The surface of riboflavin kinase covered by this antibody Fv combines a short helix bearing exposed phenylalanines, a lysine-rich pair of strands and neighbouring loops. All structures and binding effects described here were computed and would need experimental confirmation.

Target sequence: MGGENIVLDGIVTTGSKEGAFFMSLEPYIIAMKEKLGFTPFKGTLNLKVDNQQAQNFISLLQLITIDGFKKGIKKFGEVKCYPCKIKEIPCAIIIPEFTCYGPDIAEVIAEVNLRKTLSLKDGDKITIEK

Starting antibody: VH: QVQLQQPGAEVVKPGASVRLSCKASGYTFTDFYMNWVKQRPGQGLEWIGNIDPENGNINHNEKFKSKATLTADTSSSTAYMQLSSLTSDDSAVYYCARSQKGIYLFFYWGQGTTLTVSS VL: DVQMTQSPASLSVSVGETVTITCRASENIDGDLAWYQQKQGKSPQLLVYAASILQAGVPSRFSGSGSGTQYSLKINSLQSEDFGSYYCQHEGAFPLTFGSGTKLEIK

The predicted pose of the binder on its target:
């Protein structure tokens, strides 16, 4: 029903140096294009969020899972993807199996560089919509 | 925000032992491996081993198995490496470096501790 | 253990030149190779992983390539901040091993 306005508010923050790792590996890129409908920009937008608001928001989103894989001693975990929007831009919140972050960080991917496209800097507020 | 704090220098005598520390902050300590890397002056890097702070499991370089003992204290988010029976060959800079479990790339490094073994 | 043979050991170059550093593995490592930069007095910093993938924030003048046992790091149009030491690392088996390093100096 279109009357409910459930959103996730966040504050733009600097991500982990590992943050672009998943967006750069070909098996993940291929699977994301197939299942999410876009080739992700090689980077993430990281948002400091309220844990409870984030859990509630994500529970309303479709779950799309990208399979993990192994290579020798290396393990590449599955990635849970939750399609969403920021200012009409198609996005996904991702939760990698071996995430670099706690529940207070939402890691967001899109086809475009969200920081550049939306002129975002650390400390800016932004809202994620379904 | 991810920080790995190491003391800048340690001076010890030959034959002694030393315990080097690496205090982690800005992340969940038990979610990542902690690695140790040796660099002698003017020489390359040598991987000593790593520890999983969650369960204490260690992957070690056999070259260092009898020299280095790796431990982790989850209550203080601190990794330790004890070096025993010190000789001048142990004089080096020792780095701690974080890696994801199952991915052996070092995105974050401590500033290094310079160990000098001197009479 | 996989031995990583890196060349040259040192190189004197001018700003604006193109530099290639090579790393040879003692056995096929199937692209499981990283490159690190270490500026004097500082910790190493990751530049490249999986042989050819640039770490976020690394300038596009850096590129990695190679397969099997032979790998290269190329720096186009060298800048003054690029001087320092470069190390390759095998990332695919224990023990993790590094090359001996290449010191890049101002000519």
């Amino acid at each position: 029903m279109g009357g409910e306005n459930i959103v996730l508010d966040g504050i733009v923050t600097t991500g982990s140096k590992e943050g672009a790792f998943f967006m750069s590996l070909e098996p993940y890129i291929i699977a994301m294009k197939e299942k999410l409908g876009f080739t992700p920009f090689k980077g993430t937008l990281n948002l400091k969020v309220d844990n409870q608001q984030a859990q509630n928001f994500i529970s309303l989103l479709q779950l799309i899972t990208i399979d993990g894989f192994k290579k020798g001693i290396k393990k590449f975990g599955e990635v849970k993807c939750y399609p969403c929007k920021i200012k009409e831009i198609p996005c996904a919140i991702i939760i990698p199996e071996f995430t670099c972050y706690g529940p207070d960080i939402a890691e967001v991917i899109a086809e475009v560089n969200l920081r550049k496209t939306l002129s975002l800097k650390d400390g800016d507020k932004i809202t994620i919509e379904k | 925000q991810v920080q790995l704090q190491q003391p800048g220098a340690e001076v010890v005598k030959p034959g002694a032992s030393v315990r080097l520390s690496c205090k982690a902050s800005g992340y969940t300590f038990t979610d990542f491996y902690m690695n140790w890397v040796k660099q002698r002056p003017g020489q390359g890097l040598e991987w000593i081993g790593n520890i999983d702070p969650e369960n204490g499991n260690i992957n070690h370089n056999e070259k260092f198995k009898s020299k280095a003992t790796l431990t982790a204290d989850t209550s203080s988010s601190t990794a330790y490496m004890q070096l025993s029976s010190l000789t001048s060959d142990d004089s080096a800079v020792y780095y701690c470096a974080r890696s994801q479990k199952g991915i052996y790339l070092f995105f974050y490094w401590g500033q290094g501790t310079t160990l000098t073994v001197s009479s | 253990d996989v031995q990583m043979t890196q060349s040259p050991a040192s190189l004197s170059v001018s700003v604006g030149e193109t530099v290639t550093i090579t790393c040879r593995a003692s056995e096929n490592i199937d692209g499981d190779l990283a490159w690190y930069q270490q500026k004097q007095g500082k910790s190493p910093q990751l530049l490249v992983y999986a042989a050819s993938i640039l770490q976020a924030g690394v300038p596009s003048r850096f590129s990695g390539s190679g397969s099997g046992t032979q790998y290269s790091l190329k720096i186009n149009s060298l800048q003054s901040e690029d001087f320092g030491s470069y190390y390759c690392q095998h990332e695919g088996a224990f023990p993790l091993t590094f090359g001996s390093g290449t010191k890049l100096e101002i000519k």

Numbering is sequential along each chain, with no antibody scheme applied. Binder residues are labelled heavy or light, and all others belong to the target. Initially, CDR-H3 lay across Lys17, Glu18 and Phe21, while the light chain's acidic residues met Lys71 and Lys74. Each round was compared with the best design so far, called the reference.

## Round 1

For heavy leucine 105 to proline (CDR-H3) with light isoleucine 53 to phenylalanine (CDR-L2), the prediction was much weaker binding. The new ring reached Phe21 as well as Ser24, but proline lost leucine's packing on Phe21. The pose shifted and heavy Arg98 lost its salt bridge to Glu18, perhaps because proline distorted the loop.

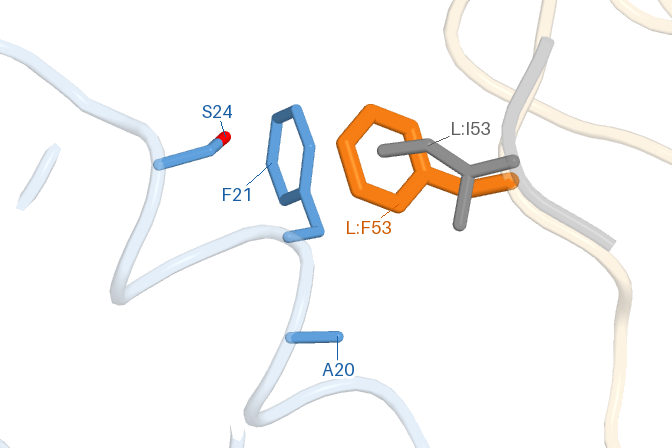
Light isoleucine 53 to phenylalanine near Phe21 and Ser24, with the old binder laid onto the new pose (old side chain gray, new orange, target blue). In every panel, a dashed line is a polar contact in that particular model; only those that persist from model to model count as bonds in the text.

## Round 2

Heavy tyrosine 108 to phenylalanine (CDR-H3) and light alanine 93 to isoleucine (CDR-L3) yielded a looser predicted binder. Phenylalanine still packed against Lys17 and Glu18 but lacked the hydroxyl that had hydrogen-bonded to the Lys17 backbone. That was the likelier cause, since light 93 only grazed Ile73 in either form.

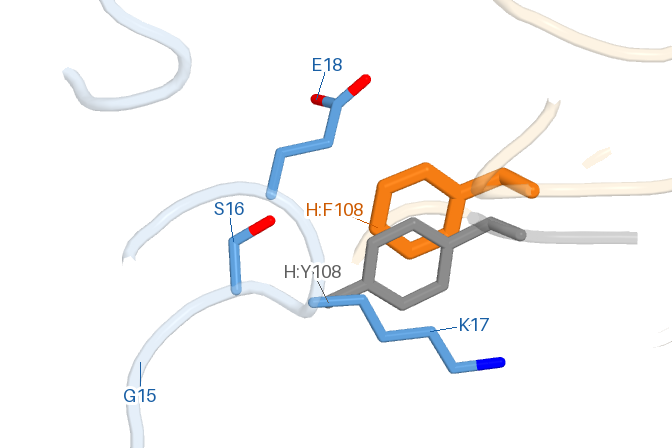
Heavy tyrosine 108 to phenylalanine beside Lys17 and Glu18.

## Round 3

With light aspartate 30 to glycine (CDR-L1) and light glycine 92 to proline (CDR-L3), the design was predicted to be a poorer binder. Glycine kept a backbone hydrogen bond to Lys71 but gave up the salt bridge and packing. Proline's new backbone bond with Ile73 apparently did not compensate.

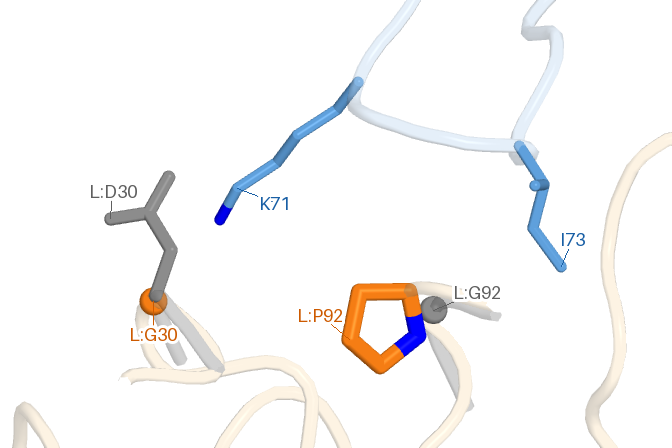
Light aspartate 30 to glycine and glycine 92 to proline, with Lys71 and Ile73.

## Round 4

Heavy lysine 101 to phenylalanine, heavy isoleucine 103 to leucine (both CDR-H3) and light aspartate 32 to glycine (CDR-L1) pushed predicted binding sharply downward. Phenylalanine gained packing on Glu18 and Phe22, and leucine added Lys74 to its contacts with Phe21 and Phe76. However, the pose shifted, and removing the aspartate's salt bridges to Lys71 and Lys74 plausibly outweighed these gains.

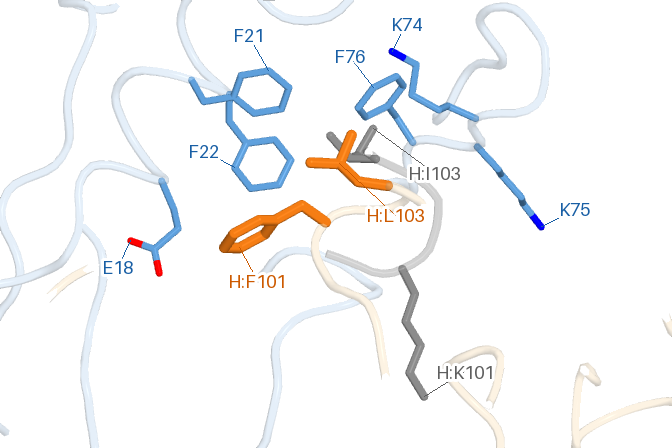
Heavy isoleucine 103 to leucine and lysine 101 to phenylalanine, with Glu18, Phe21, Phe22 and Phe76.

## Round 5

For heavy threonine 28 to isoleucine (CDR-H1) with heavy isoleucine 103 to asparagine, the prediction was stronger binding. Asparagine preserved the packing on Phe21 and Phe76, and its amide added a hydrogen bond to the Lys75 backbone. This may have helped, although a contribution from heavy 28, which made no steady contact, could not be excluded. Both replacements entered the reference.

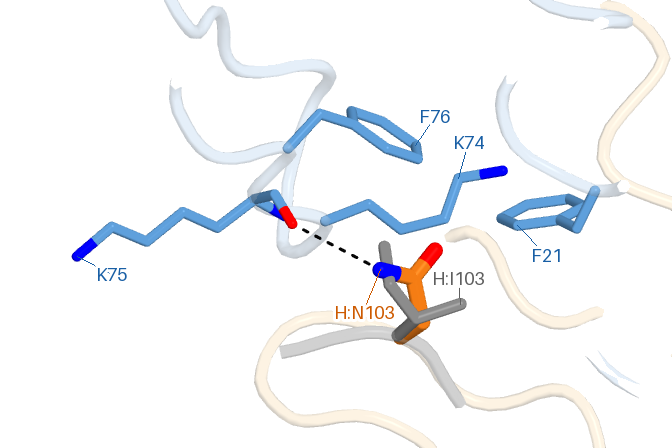
Heavy isoleucine 103 to asparagine among Phe21, Lys75 and Phe76.

## Round 6

Heavy phenylalanine 32 to arginine (CDR-H1), heavy asparagine 103 to isoleucine and light alanine 93 to glutamate yielded a looser modelled binder. Arginine stayed against Cys100 and gained a salt bridge to Glu18, but the Lys75 hydrogen bond disappeared, as did the packing of light Glu91 on Lys74. The new glutamate only skimmed Ile73. No single replacement could be blamed.

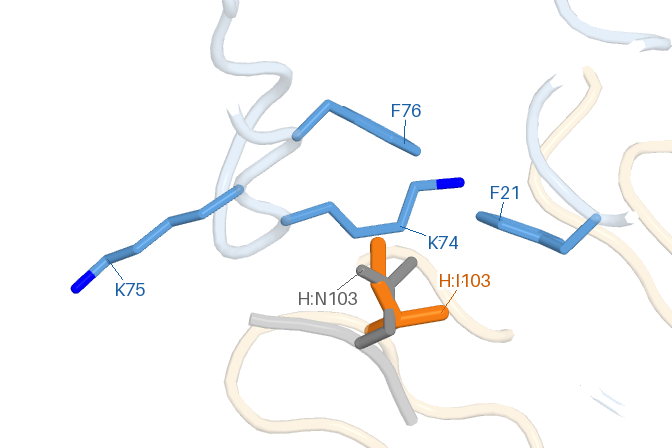
Heavy asparagine 103 to isoleucine among Phe21, Lys75 and Phe76.

## Round 7

With heavy phenylalanine 32 to isoleucine, asparagine 103 to tyrosine and tyrosine 104 to glutamate (CDR-H3), the design was predicted to bind far more poorly. Heavy Tyr103 reached Phe22 but lost the Lys75 bond, and heavy Ile32 largely withdrew from Cys100. Glutamate forfeited the ring's packing on Ile73 and Lys74 without forming a salt bridge, suggesting that this site favoured bulk over charge.

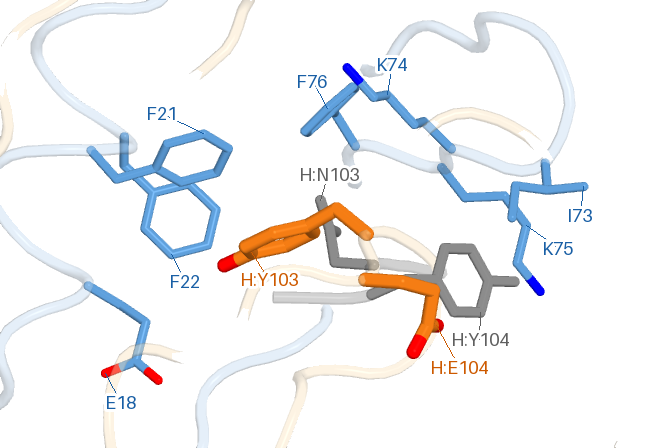
Heavy asparagine 103 to tyrosine and tyrosine 104 to glutamate, with Phe21, Phe22, Ile73 and Lys74.

## Round 8

Three CDR-H3 replacements, heavy arginine 98 to glycine, glycine 102 to serine and tyrosine 104 to tryptophan, drove computed binding steeply down. Serine kept the backbone bond with Lys75 and touched Phe98, while tryptophan hydrogen-bonded to the Ile73 backbone but left Lys74. The pose shifted, possibly because arginine no longer anchored the loop to Glu18.

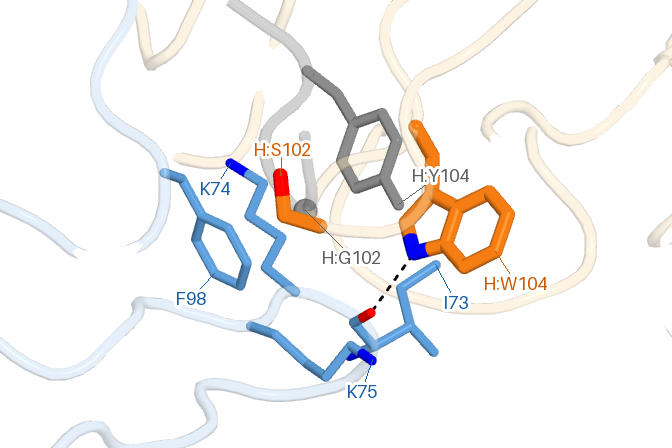
Heavy glycine 102 to serine and tyrosine 104 to tryptophan, with Ile73, Lys75 and Phe98.

## Round 9

For heavy phenylalanine 107 to glutamate (CDR-H3), light isoleucine 53 to glutamine and light leucine 96 to valine (CDR-L3), the prediction was far weaker binding. The complex could not be modelled reliably, leaving the new contacts unknown. The phenylalanine had rested on Lys17, Glu18 and Phe21, so a carboxylate there may have both removed packing and repelled Glu18.

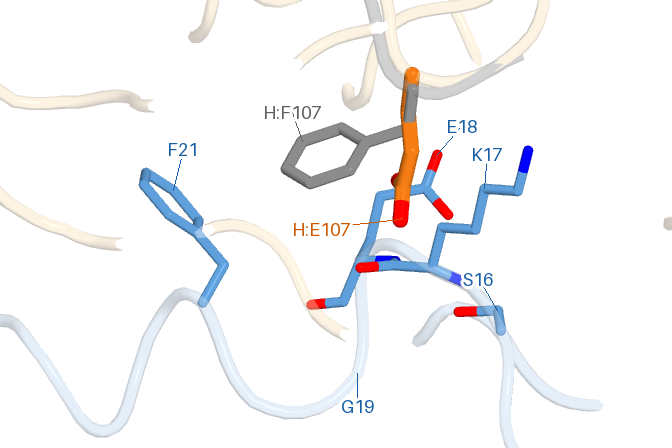
Heavy phenylalanine 107 to glutamate near Lys17, Glu18 and Phe21, with the variant laid onto the earlier pose.

## Round 10

Heavy glycine 102 to glutamine, heavy phenylalanine 107 to valine and light glycine 92 to asparagine yielded a much looser predicted binder. Glutamine added packing on Lys75 and Phe98, and light 92 remained marginal. Valine fell short of Phe21, heavy Leu105 also lost that ring, and heavy Asn103 released Lys75 and Phe76, suggesting a disturbed hydrophobic centre.

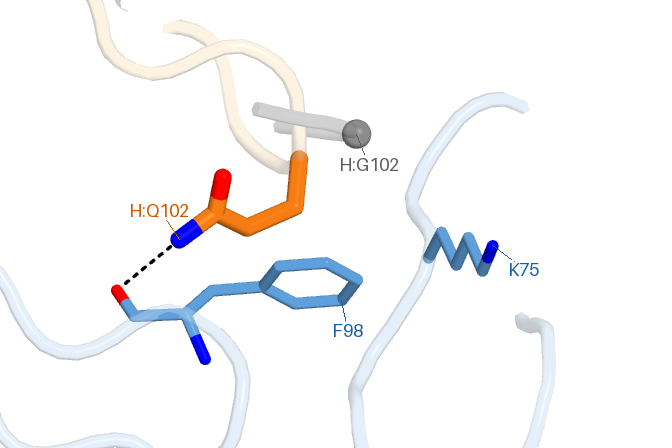
Heavy glycine 102 to glutamine beside Lys75 and Phe98.

## Round 11

With heavy aspartate 31 to lysine (CDR-H1), heavy phenylalanine 32 to arginine and light isoleucine 53 to glutamate, the design was predicted to be a better binder. Arginine bridged to Glu18 and hydrogen-bonded to the Phe98 backbone. Heavy Lys31, Tyr27 and Ile28 joined it on Cys100, the last adding a backbone bond. Glutamate exchanged Ser24 packing for a salt bridge to Lys42.

All three were carried forward, although heavy Asn103 lost its Lys75 bond. The contrast with round 6 suggested that the arginine's effect depended on the accompanying replacements.

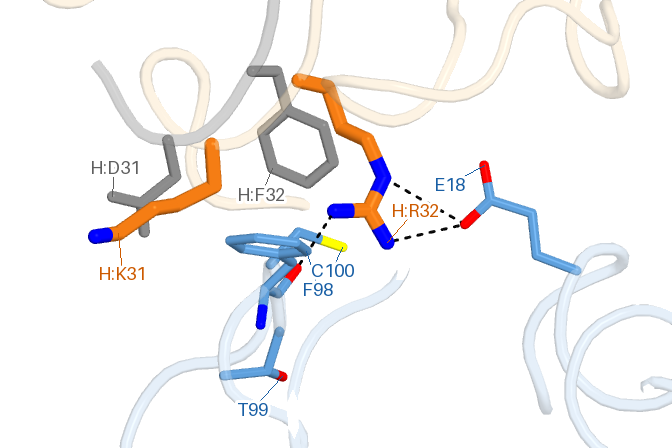
Heavy phenylalanine 32 to arginine and aspartate 31 to lysine, with Glu18, Phe98 and Cys100.

## Round 12

Heavy asparagine 103 to isoleucine, light phenylalanine 94 to valine (CDR-L3) and light leucine 96 to threonine pushed predicted binding upward, and all were retained. With the asparagine's hydrogen bond already gone, isoleucine may have better suited Phe21 and Phe76, and it also reached Lys74. The contacts explained the gain only partly: valine loosened from Ile73, threonine made no steady contact, and the heavy Gly102–Lys75 bond and light Asp30–Lys71 salt bridge were lost.

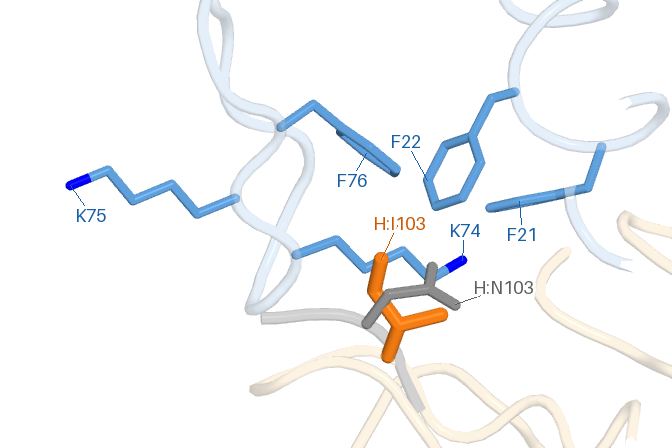
Heavy asparagine 103 to isoleucine among Phe21, Lys74 and Phe76.

## Round 13

For heavy tyrosine 27 to valine (CDR-H1) with heavy glutamine 100 to tyrosine (CDR-H3), the prediction was much weaker binding. Both positions kept their partners, Cys100 for the first and Phe22 and Phe98 for the second. Heavy Arg98, however, lost its salt bridge to Glu18, perhaps displaced by the bulkier ring nearby.

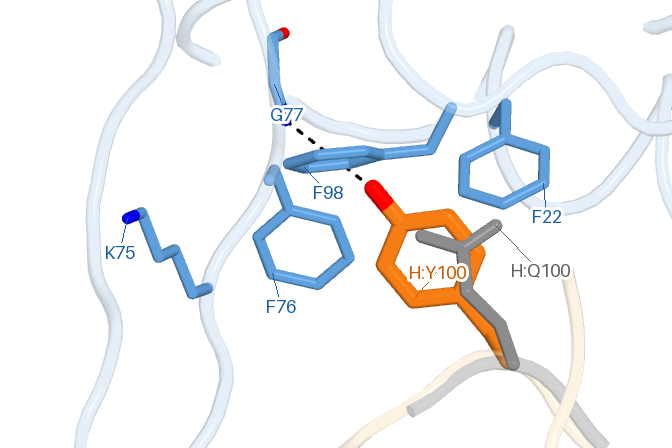
Heavy glutamine 100 to tyrosine beside Phe22 and Phe98.

## Round 14

Heavy isoleucine 103 to asparagine, light aspartate 32 to threonine and light tyrosine 49 to tryptophan (framework) yielded a looser computed binder. Tryptophan stayed on Phe21, but asparagine now touched only Lys74, without regaining its earlier hydrogen bond. Neutral threonine abandoned the salt bridges to Lys71 and Lys74. Either loss could have contributed.

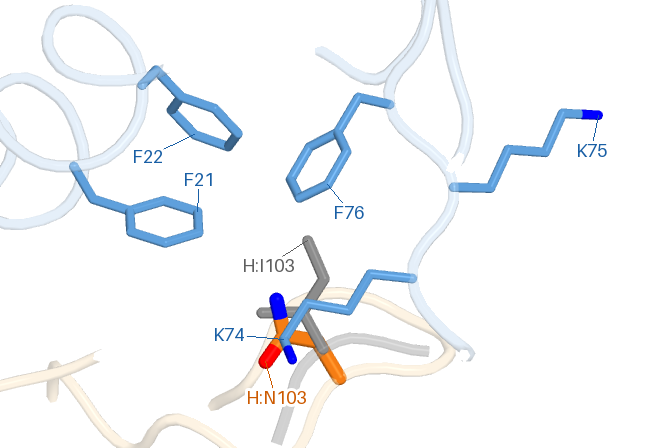
Heavy isoleucine 103 to asparagine near Phe21, Lys74 and Phe76.

## Round 15

With heavy glycine 102 to alanine and heavy phenylalanine 107 to valine, the design was predicted to bind far more poorly. Alanine, like glycine, only brushed Ile73 and Lys74, while valine again failed to reach Phe21. As in round 10, the lost ring could not be separated from possible backbone strain on replacing glycine.

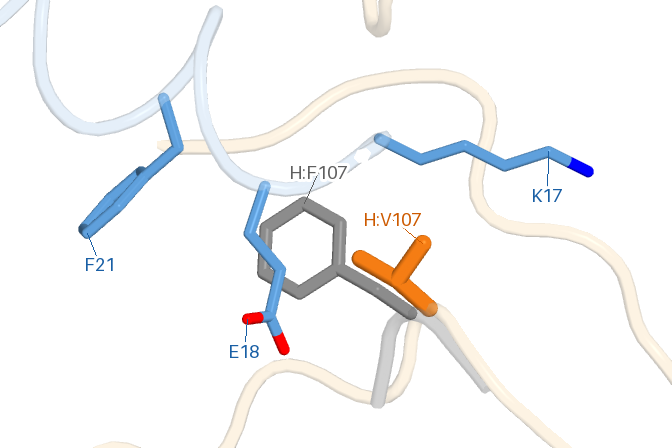
Heavy phenylalanine 107 to valine beside Lys17, Glu18 and Phe21.

## What the target favoured

The best design came from round 12 and was predicted to bind far better than the start, with a confidently modelled interface. It carried heavy Ile28, Lys31 and Arg32 and light Glu53, Val94 and Thr96, with heavy 103 restored to isoleucine.

Final antibody: VH: QVQLQQPGAEVVKPGASVRLSCKASGYIFTKRYMNWVKQRPGQGLEWIGNIDPENGNINHNEKFKSKATLTADTSSSTAYMQLSSLTSDDSAVYYCARSQKGIYLFFYWGQGTTLTVSS VL: DVQMTQSPASLSVSVGETVTITCRASENIDGDLAWYQQKQGKSPQLLVYAASELQAGVPSRFSGSGSGTQYSLKINSLQSEDFGSYYCQHEGAVPTTFGSGTKLEIK

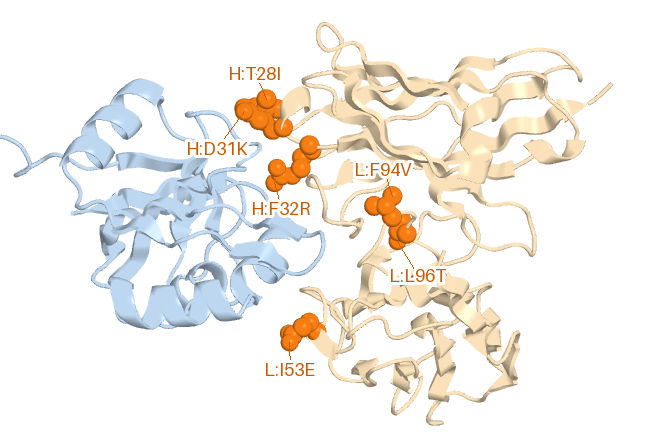
The final complex, with the target pale blue, the binder pale orange and side chains differing from the start as orange spheres.

The predictions favoured a hydrophobic centre on Phe21, supplied by heavy Ile103, Leu105 and Phe107 and light Tyr49, with heavy Tyr104 against Ile73. Asparagine at heavy 103 appeared useful only while it bonded to Lys75. Around this centre they favoured complementary charges: arginines at heavy 32 and 98 for Glu18, carboxylates at light 32 and 91 for the Lys71–Lys74 patch, and glutamate at light 53 for Lys42. Heavy Tyr108 offered a hydroxyl to the Lys17 backbone, and CDR-H1 packed around Cys100.

Although no replacement was tested alone, the predictions argued against removing the charges at heavy 98 or light 32, shrinking or acidifying heavy 107, enlarging heavy Gln100 or Gly102, and placing proline at heavy 105 or glutamate at heavy 104.